# Side-chain swaps in a minibinder against a bacterial Aha1-like protein

The target was a bacterial protein containing an activator of Hsp90 ATPase homologue 1/2-like C-terminal domain.

Target sequence: MDEDRTAATERTLPHPPEAVFAAFETPERLAAWWGPAGFTNEFERFDFRVGGRWVFVMQAPDGTRYPNENEFVLIEPPSRIVLRHVVPPLFTLDVQLEPVAGGTRLGWQQVFDDAGTAQALRHVVEPANEQNLDRLEAVLAAGG

Starting binder, 73 residues: SKKVNLSEEEKARLRRTARAILGSGNVMGQYKTVDDLVALFQEHPETMRNKILKYAPPEDREAALRLLEKIVQ

A model of the two together, with the target as the first chain:
Amino acid sequence: MDEDRTAATERTLPHPPEAVFAAFETPERLAAWWGPAGFTNEFERFDFRVGGRWVFVMQAPDGTRYPNENEFVLIEPPSRIVLRHVVPPLFTLDVQLEPVAGGTRLGWQQVFDDAGTAQALRHVVEPANEQNLDRLEAVLAAGG
Amino acid sequence: SKKVNLSEEEKARLRRTARAILGSGNVMGQYKTVDDLVALFQEHPETMRNKILKYAPPEDREAALRLLEKIVQ
């Protein structure tokens, strides 16, 4: 089963699915929240469509720069976005936005191409994913 | 995990290898020291070997594999 390859979390957000979905639609919005705490983002390409690429540089708080790249695999407004991380470590991120009373239940399933990578990295990617969602929640609260 | 004495050249290679096979800022940002990377390679040696074979630049691959063997020895 895919659980041995998966780092997963979920979060209930007090915003409608359309508002949460909109946080993925532009590089300006994504740059404000993408990545763990203290990371910044500089986009070179961003095509929000199936088969579209986002080519960007993530910068750590210490100034180290990490070129990065994803491809959009599925976009179903306002309920689902699937993206493929096409540089190592290879994974697919499946984001689900389910309407609930008072907001959205966000599912975040990061599926690595192999179980060995997931096993080796789960303990660092799971906290990073929580920080990423903290940042999403903060930009939504600020009117993002 | 077990302490390993690495030269400055070997430390630089370890960081370079890790970036090639784990590249993501989400991951590399969490391994702040050489000792963090040594522990990762010692705890998951077959996974790191497979990733070196698949993703390390061809010109670095043999040296990266020798470094892995030293680290897990």
């Amino acid at each position: 089963m895919d659980e041995d390859r998966t780092a997963a979390t979920e979060r209930t957000l007090p915003h409608p699915p359309e508002a949460v979905f909109a946080a993925f639609e532009t590089p300006e919005r994504l740059a404000a929240w993408w990545g763990p705490a203290g990371f910044t983002n500089e986009f070179e390409r961003f095509d929000f469509r199936v088969g579209g690429r986002w080519v960007f540089v993530m910068q750590a708080p210490d100034g180290t720069r990490y070129p990065n790249e994803n491809e959009f695999v599925l976009i179903e407004p306002p309920s689902r976005i699937v993206l493929r991380h096409v540089v190592p470590p290879l994974f697919t991120l499946d984001v689900q936005l389910e309407p609930v009373a008072g907001g959205t239940r966000l599912g975040w399933q990061q599926v690595f191409d192999d179980a060995g990578t997931a096993q080796a990295l789960r303990h660092v990617v799971e906290p990073a994913n929580e920080q990423n969602l903290d940042r999403l929640e903060a930009v939504l609260a600020a009117g993002g | 995990s077990k302490k390993v004495n690495l030269s400055e050249e070997e430390k630089a290679r370890l960081r370079r290898t890790a970036r090639a096979i784990l590249g993501s800022g989400n991951v590399m940002g969490q391994y702040k020291t050489v000792d963090d990377l040594v522990a990762l390679f010692q705890e998951h040696p077959e996974t790191m070997r497979n990733k070196i074979l698949k993703y390390a630049p061809p010109e670095d691959r043999e040296a990266a594999l020798r470094l892995l063997e030293k680290i897990v020895q």

The site on the target included a helical stretch (Gly116 to Asn132), a strand carrying Arg65 and Tyr66, and loops bearing Pro36, Pro88 and Pro89. The four-helix binder met it mainly through residues 19 to 31, supported by its later helices.

All structures and outcomes here were computed, with each sequence change judged from a predicted interface and never measured. Each mutant was built from and compared with the reference, the best design so far.

## Alanine 20 to glycine, histidine 44 to isoleucine

Ala20, in binder helix 1, grazed target Pro88, while His44, in a loop, lay against target Gln119 and Ala120. Predicted affinity fell sharply, and the mutant could not be placed reliably. Glycine may have loosened the helix, or isoleucine may have fitted poorly.

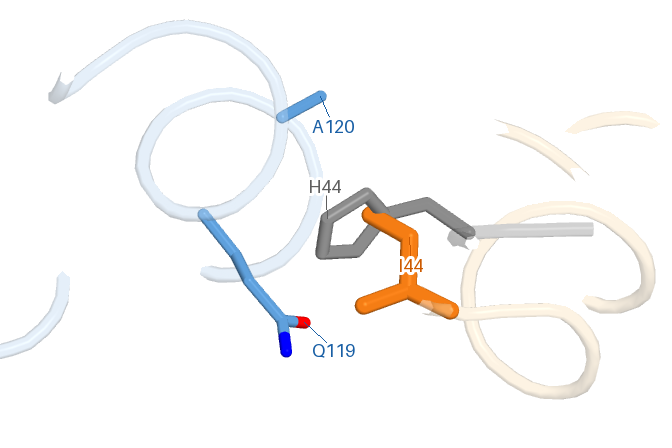
Histidine 44 to isoleucine near Gln119 and Ala120, with the old side chain gray, the new one orange and target residues blue. Dashes in these pictures mark polar contacts in a single prediction; the discussion ignores those that don't recur across predictions.

## Glycine 23 to aspartate, tyrosine 31 to tryptophan

Both binder positions lay in loops: Gly23 formed a backbone hydrogen bond with target Pro88, and Tyr31 covered target Val124. The mutant badly underperformed in silico, with no dependable binding mode. The close backbone approach may have left no room for aspartate, though tryptophan's bulk could also have interfered.

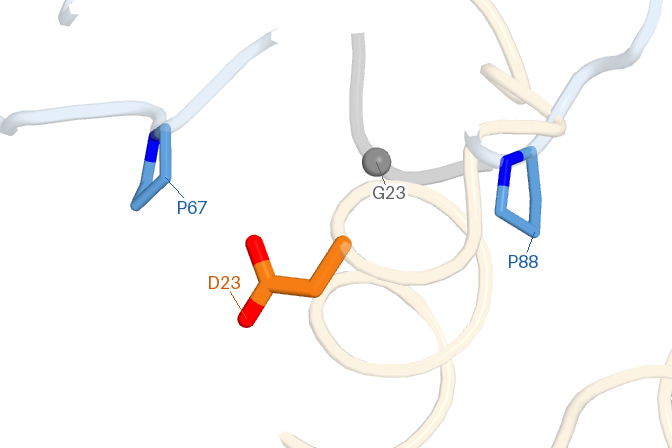
Glycine 23 to aspartate, overlaid on the reference pose, with target Pro67 and Pro88.

## Glutamine 30 to tyrosine, threonine 47 to asparagine

Gln30, in binder helix 2, touched target Val124, and Thr47, in helix 4, touched target Gly116. Predicted affinity fell. Tyr30 still met Val124, but Asn47 only skimmed the target around Gly116, so looser packing there may have contributed.

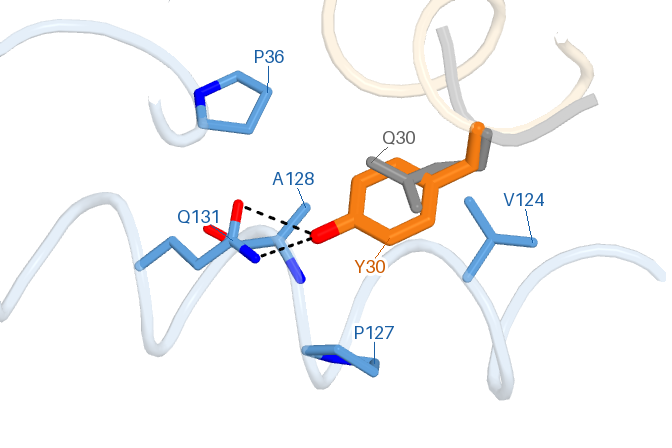
Glutamine 30 to tyrosine, with target Val124, Pro127 and Ala128.

## Serine 24 to aspartate, asparagine 26 to histidine

The binder's loop residue Ser24 rested on target Pro89, and Asn26, in helix 2, on target Pro36. This mutant outperformed the reference in silico and replaced it.

Asp24 kept Pro89, reached target His85 and hydrogen-bonded to target Asn68. His26 spread across target Trp34, Gly35, Pro36 and Ala128 and hydrogen-bonded to Asn132. A carboxylate is a good hydrogen-bond acceptor, and an imidazole offers both a flat face and polar nitrogens, so either swap could have helped.

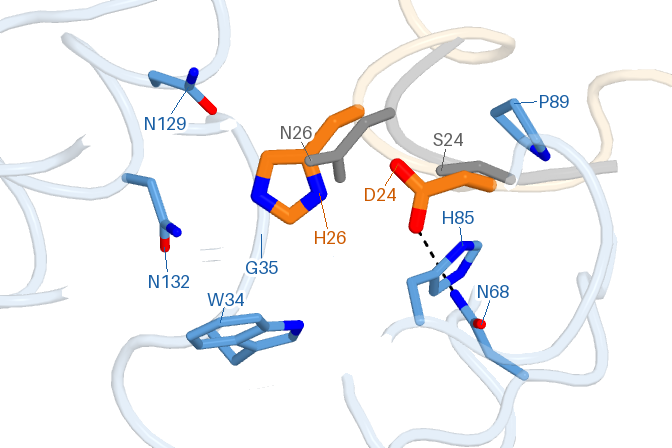
Serine 24 to aspartate and asparagine 26 to histidine, with target Trp34, Asn68, His85, Pro89 and Asn132.

## Arginine 19 to glutamine, glutamine 30 to methionine

In the new reference, Arg19 of helix 1 leaned on target Tyr66, and Gln30 on target Val124 and Ala128. Predicted affinity rose, and both swaps were carried forward.

Gln19 kept Tyr66 and restored a hydrogen bond to the target's Arg65 backbone that arginine had made in the starting design. Met30 added target Pro127, although His26 lost Ala128. Methionine plausibly suited this nonpolar patch better than an amide did, but the two contributions could not be separated.

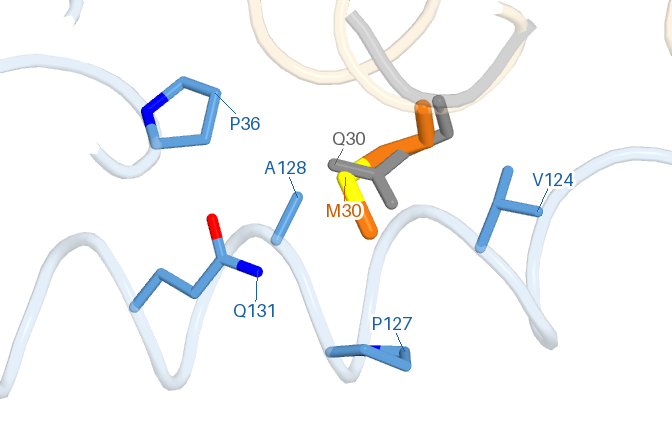
Glutamine 30 to methionine, with target Val124, Pro127 and Ala128.

## Glutamate 9 to alanine, histidine 26 to asparagine

Glu9, in binder helix 1, had no lasting target contact, whereas His26 lay along the target's Trp34 to Pro36 loop and bonded to Asn132. The mutant underperformed in silico. Ala9 stayed clear of the target, and Asn26 made only glancing contacts without the hydrogen bond, making it the likelier cause.

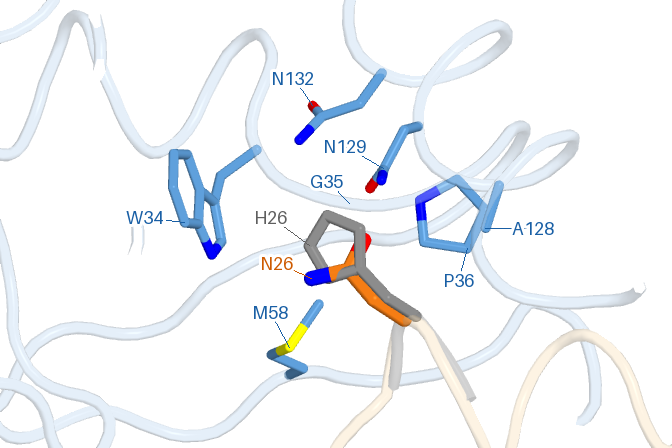
Histidine 26 to asparagine, with target Trp34, Pro36 and Asn132.

## Leucine 22 to asparagine, valine 27 to methionine

Leu22, in binder helix 1, and Val27, in helix 2, both pressed against target Leu121. Predicted affinity dropped steeply, and the docking became uncertain. A polar amide may have spoiled this hydrophobic cluster, or the longer methionine may have crowded it.

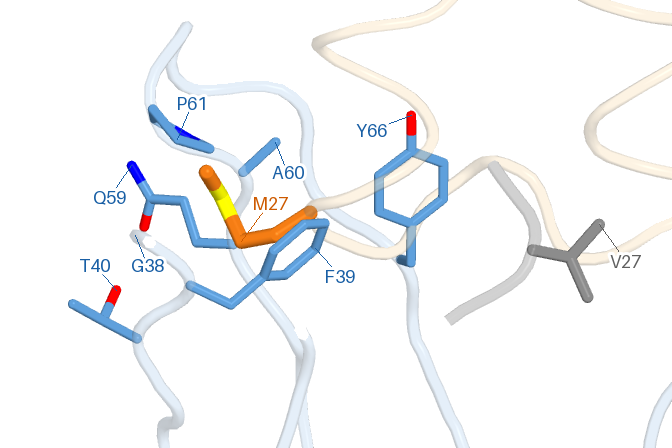
Valine 27 to methionine, overlaid on the reference pose, with target Phe39, Pro61 and Tyr66.

## Alanine 20 to glutamine, histidine 26 to asparagine

Binder Ala20 lightly touched target Pro88, and His26 bridged the target's Pro36 loop and Asn132. Predicted affinity fell. Gln20 remained as peripheral as alanine, while Asn26 again gave up the close fit and hydrogen bond. A similar loss with a different partner swap strengthened the case for histidine.

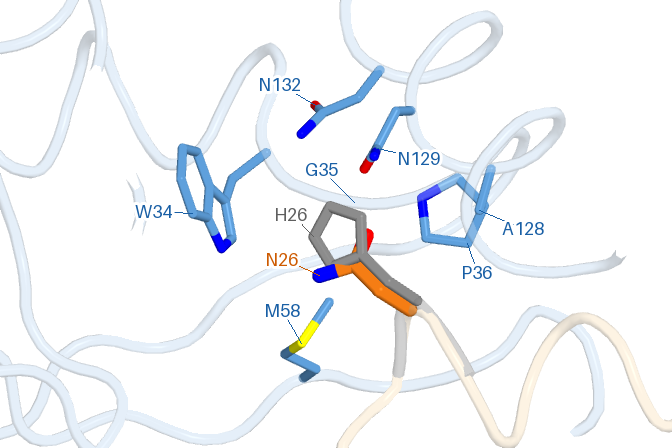
Histidine 26 to asparagine, with target Gly35, Pro36 and Asn132.

## Leucine 22 to proline, glycine 23 to threonine

Binder Leu22 contacted target Leu121, and Gly23 bonded to the backbone of target Pro88. The mutant underperformed by a wide margin in silico and found no trustworthy position. Proline disrupts helices and threonine restricts the backbone, so either could have distorted the turn out of helix 1.

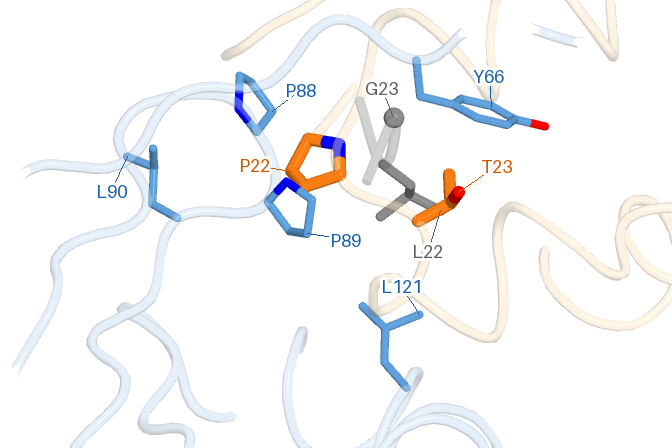
Leucine 22 to proline and glycine 23 to threonine, overlaid on the reference pose, with target Pro88, Pro89 and Leu121.

## Leucine 22 to serine, aspartate 24 to asparagine

Alongside Leu22's contact with target Leu121, binder Asp24 bonded to target Asn68 and touched His85 and Pro89. Predicted affinity fell heavily, leaving no credible model of the complex. Serine removed hydrophobic bulk and asparagine removed a charge; either might have mattered.

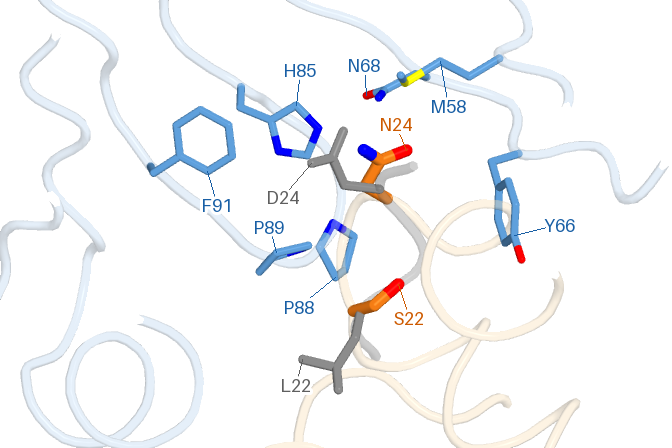
Leucine 22 to serine and aspartate 24 to asparagine, overlaid on the reference pose, with target Asn68, His85 and Pro89.

## Leucine 22 to isoleucine, valine 27 to arginine

These swaps altered the binder pair flanking target Leu121. The mutant strongly underperformed in silico. Ile22 retained Leu121, but Arg27 reached instead to target Phe91 and Val125 and hydrogen-bonded to Gln110. Binder Gln19 and His26 both lost their hydrogen bonds, suggesting that fitting a long, charged side chain among nonpolar ones had shifted the interface.

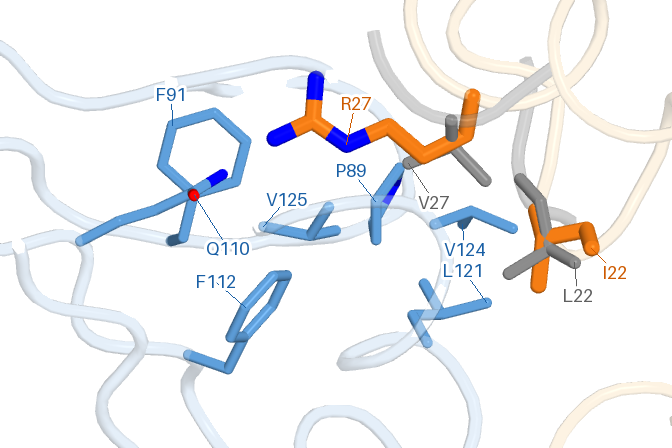
Leucine 22 to isoleucine and valine 27 to arginine, with target Phe91, Gln110, Leu121 and Val125.

## Leucine 22 to alanine, tyrosine 31 to glutamate

Binder Leu22 and Tyr31 covered target Leu121 and Val124, respectively. Predicted affinity plunged, and no convincing binding mode emerged. Both swaps withdrew nonpolar surface from the target helix, and glutamate probably brought a charge close to it.

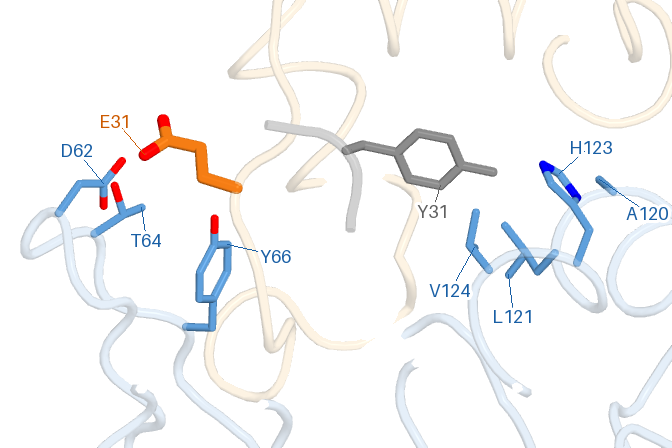
Tyrosine 31 to glutamate, overlaid on the reference pose, with target Leu121, His123 and Val124.

## Glycine 25 to asparagine, lysine 51 to asparagine

Gly25, in binder helix 2, sat loosely among target Pro36, Phe39, Met58, Tyr66 and Asn68. Lys51, in helix 4, hydrogen-bonded to target Thr117. The mutant fell far short of the reference in silico.

Asn51 kept that bond and Asn25 met Tyr66, but Gln19 lost its bond to target Arg65 and Met30 left Pro127. A side chain at position 25 may have wedged the surfaces apart.

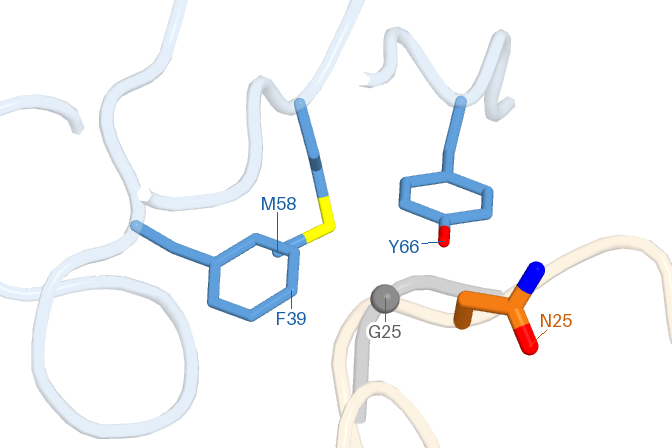
Glycine 25 to asparagine, with target Phe39, Met58 and Tyr66.

## Methionine 30 to leucine, tyrosine 31 to methionine

Binder Met30 spanned target Val124, Pro127 and Ala128, and Tyr31 shared Val124. Predicted affinity was essentially unchanged, and the reference stood. Leu30 traded Val124 for target Pro36, while Met31 kept Val124. This patch apparently accepted more than one arrangement of nonpolar side chains.

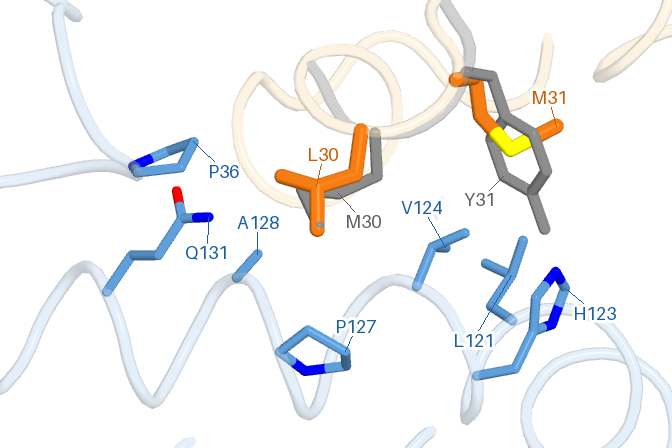
Methionine 30 to leucine and tyrosine 31 to methionine, with target Pro36, Val124, Pro127 and Ala128.

## Histidine 26 to valine, tyrosine 55 to isoleucine

Binder His26 engaged the target's Pro36 loop and Asn132, while Tyr55, in helix 4, lay across target Pro88 and Leu90. Predicted affinity fell sharply. Val26 touched target Pro36 and Met58 but could not hydrogen-bond to Asn132, and Ile55 only brushed Pro88. Both branched side chains probably lacked the reach of the rings they replaced.

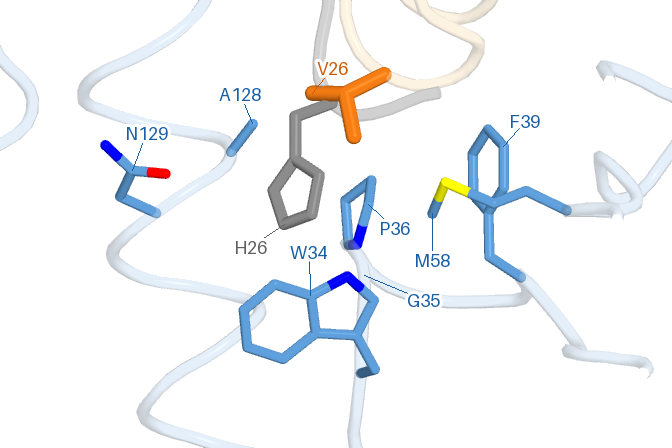
Histidine 26 to valine, with target Trp34, Pro36 and Met58.

## Glutamine 19 to tryptophan, methionine 28 to valine

Binder Gln19 and Met28, the latter in helix 2, both touched target Tyr66, with Gln19 also bonding to the Arg65 backbone. The mutant greatly underperformed in silico. Both new residues still met Tyr66, and Trp19 added target Pro67, but the hydrogen bond vanished. That loss, or valine's poorer fit in a helix, may have been responsible.

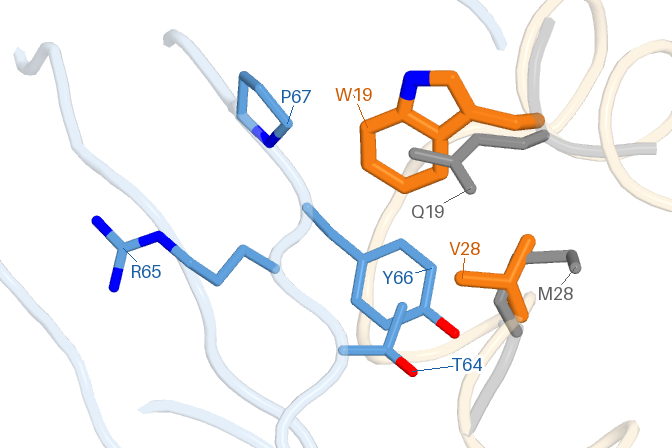
Glutamine 19 to tryptophan and methionine 28 to valine, with target Arg65, Tyr66 and Pro67.

## Glycine 29 to alanine, leucine 40 to phenylalanine

Gly29, in binder helix 2, grazed target Phe39, and Leu40, in helix 3, grazed target Ala120. Predicted affinity declined steeply.

Ala29 met target Pro36 and Phe39, and Phe40 met Ala120 and Leu121. However, binder Met30 lost Pro127 and Ala128, and His44 lost Gln119. The added bulk may have pushed these established contacts apart.

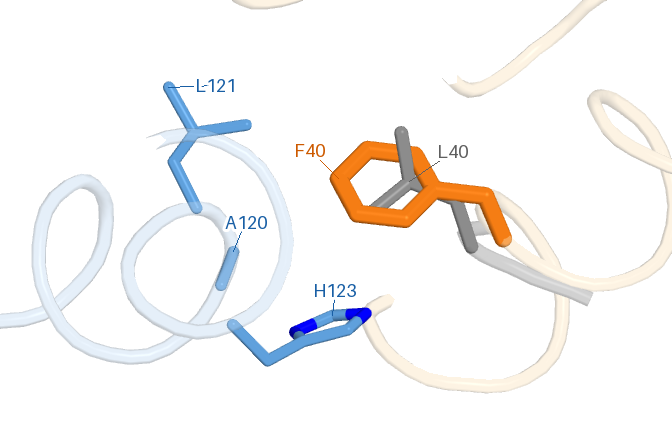
Leucine 40 to phenylalanine, with target Ala120, Leu121 and His123.

## The resulting design

The best design carried four swaps: arginine 19 to glutamine, serine 24 to aspartate, asparagine 26 to histidine and glutamine 30 to methionine. It far outperformed the starting binder in silico, and its interface was predicted with confidence.

Final sequence: SKKVNLSEEEKARLRRTAQAILGDGHVMGMYKTVDDLVALFQEHPETMRNKILKYAPPEDREAALRLLEKIVQ

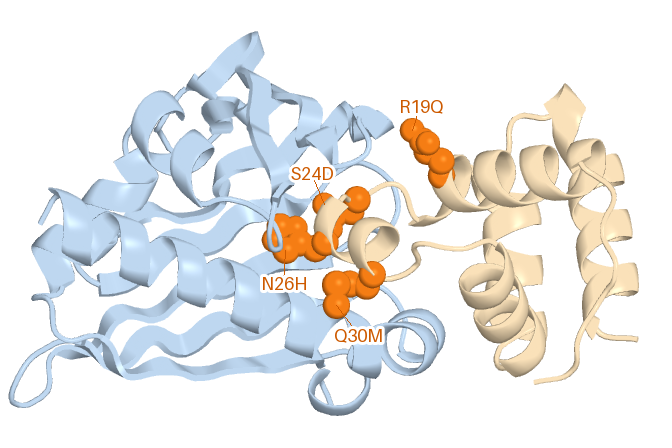
The final complex, with the target pale blue, the binder pale orange and side chains that differ from the start as orange spheres.

## What the predictions favor

Every mutant contained two swaps, so preferences at single positions remain inferences. Against the target helix, the predictions favor nonpolar binder residues: Leu22 and Val27 at Leu121, methionine or leucine at 30 near Pro127, and tyrosine or methionine at 31 over Val124. Every mutant that altered Leu22 fared much worse.

Around this core, they favor well-placed hydrogen bonds from binder Gln19 to the Arg65 backbone, Asp24 to Asn68, and His26 to Asn132, with the histidine ring against the Pro36 loop. Binder Met28 on Tyr66 and Tyr55 on Pro88 and Leu90 appear worth keeping, as do His44, Thr47 and Lys51 along the start of the target helix.

The changes to avoid appear to be polar or charged groups facing Leu121, smaller side chains at binder position 26, and extra bulk at position 40 or at glycines 23, 25 and 29, where new contacts may come at the expense of existing ones.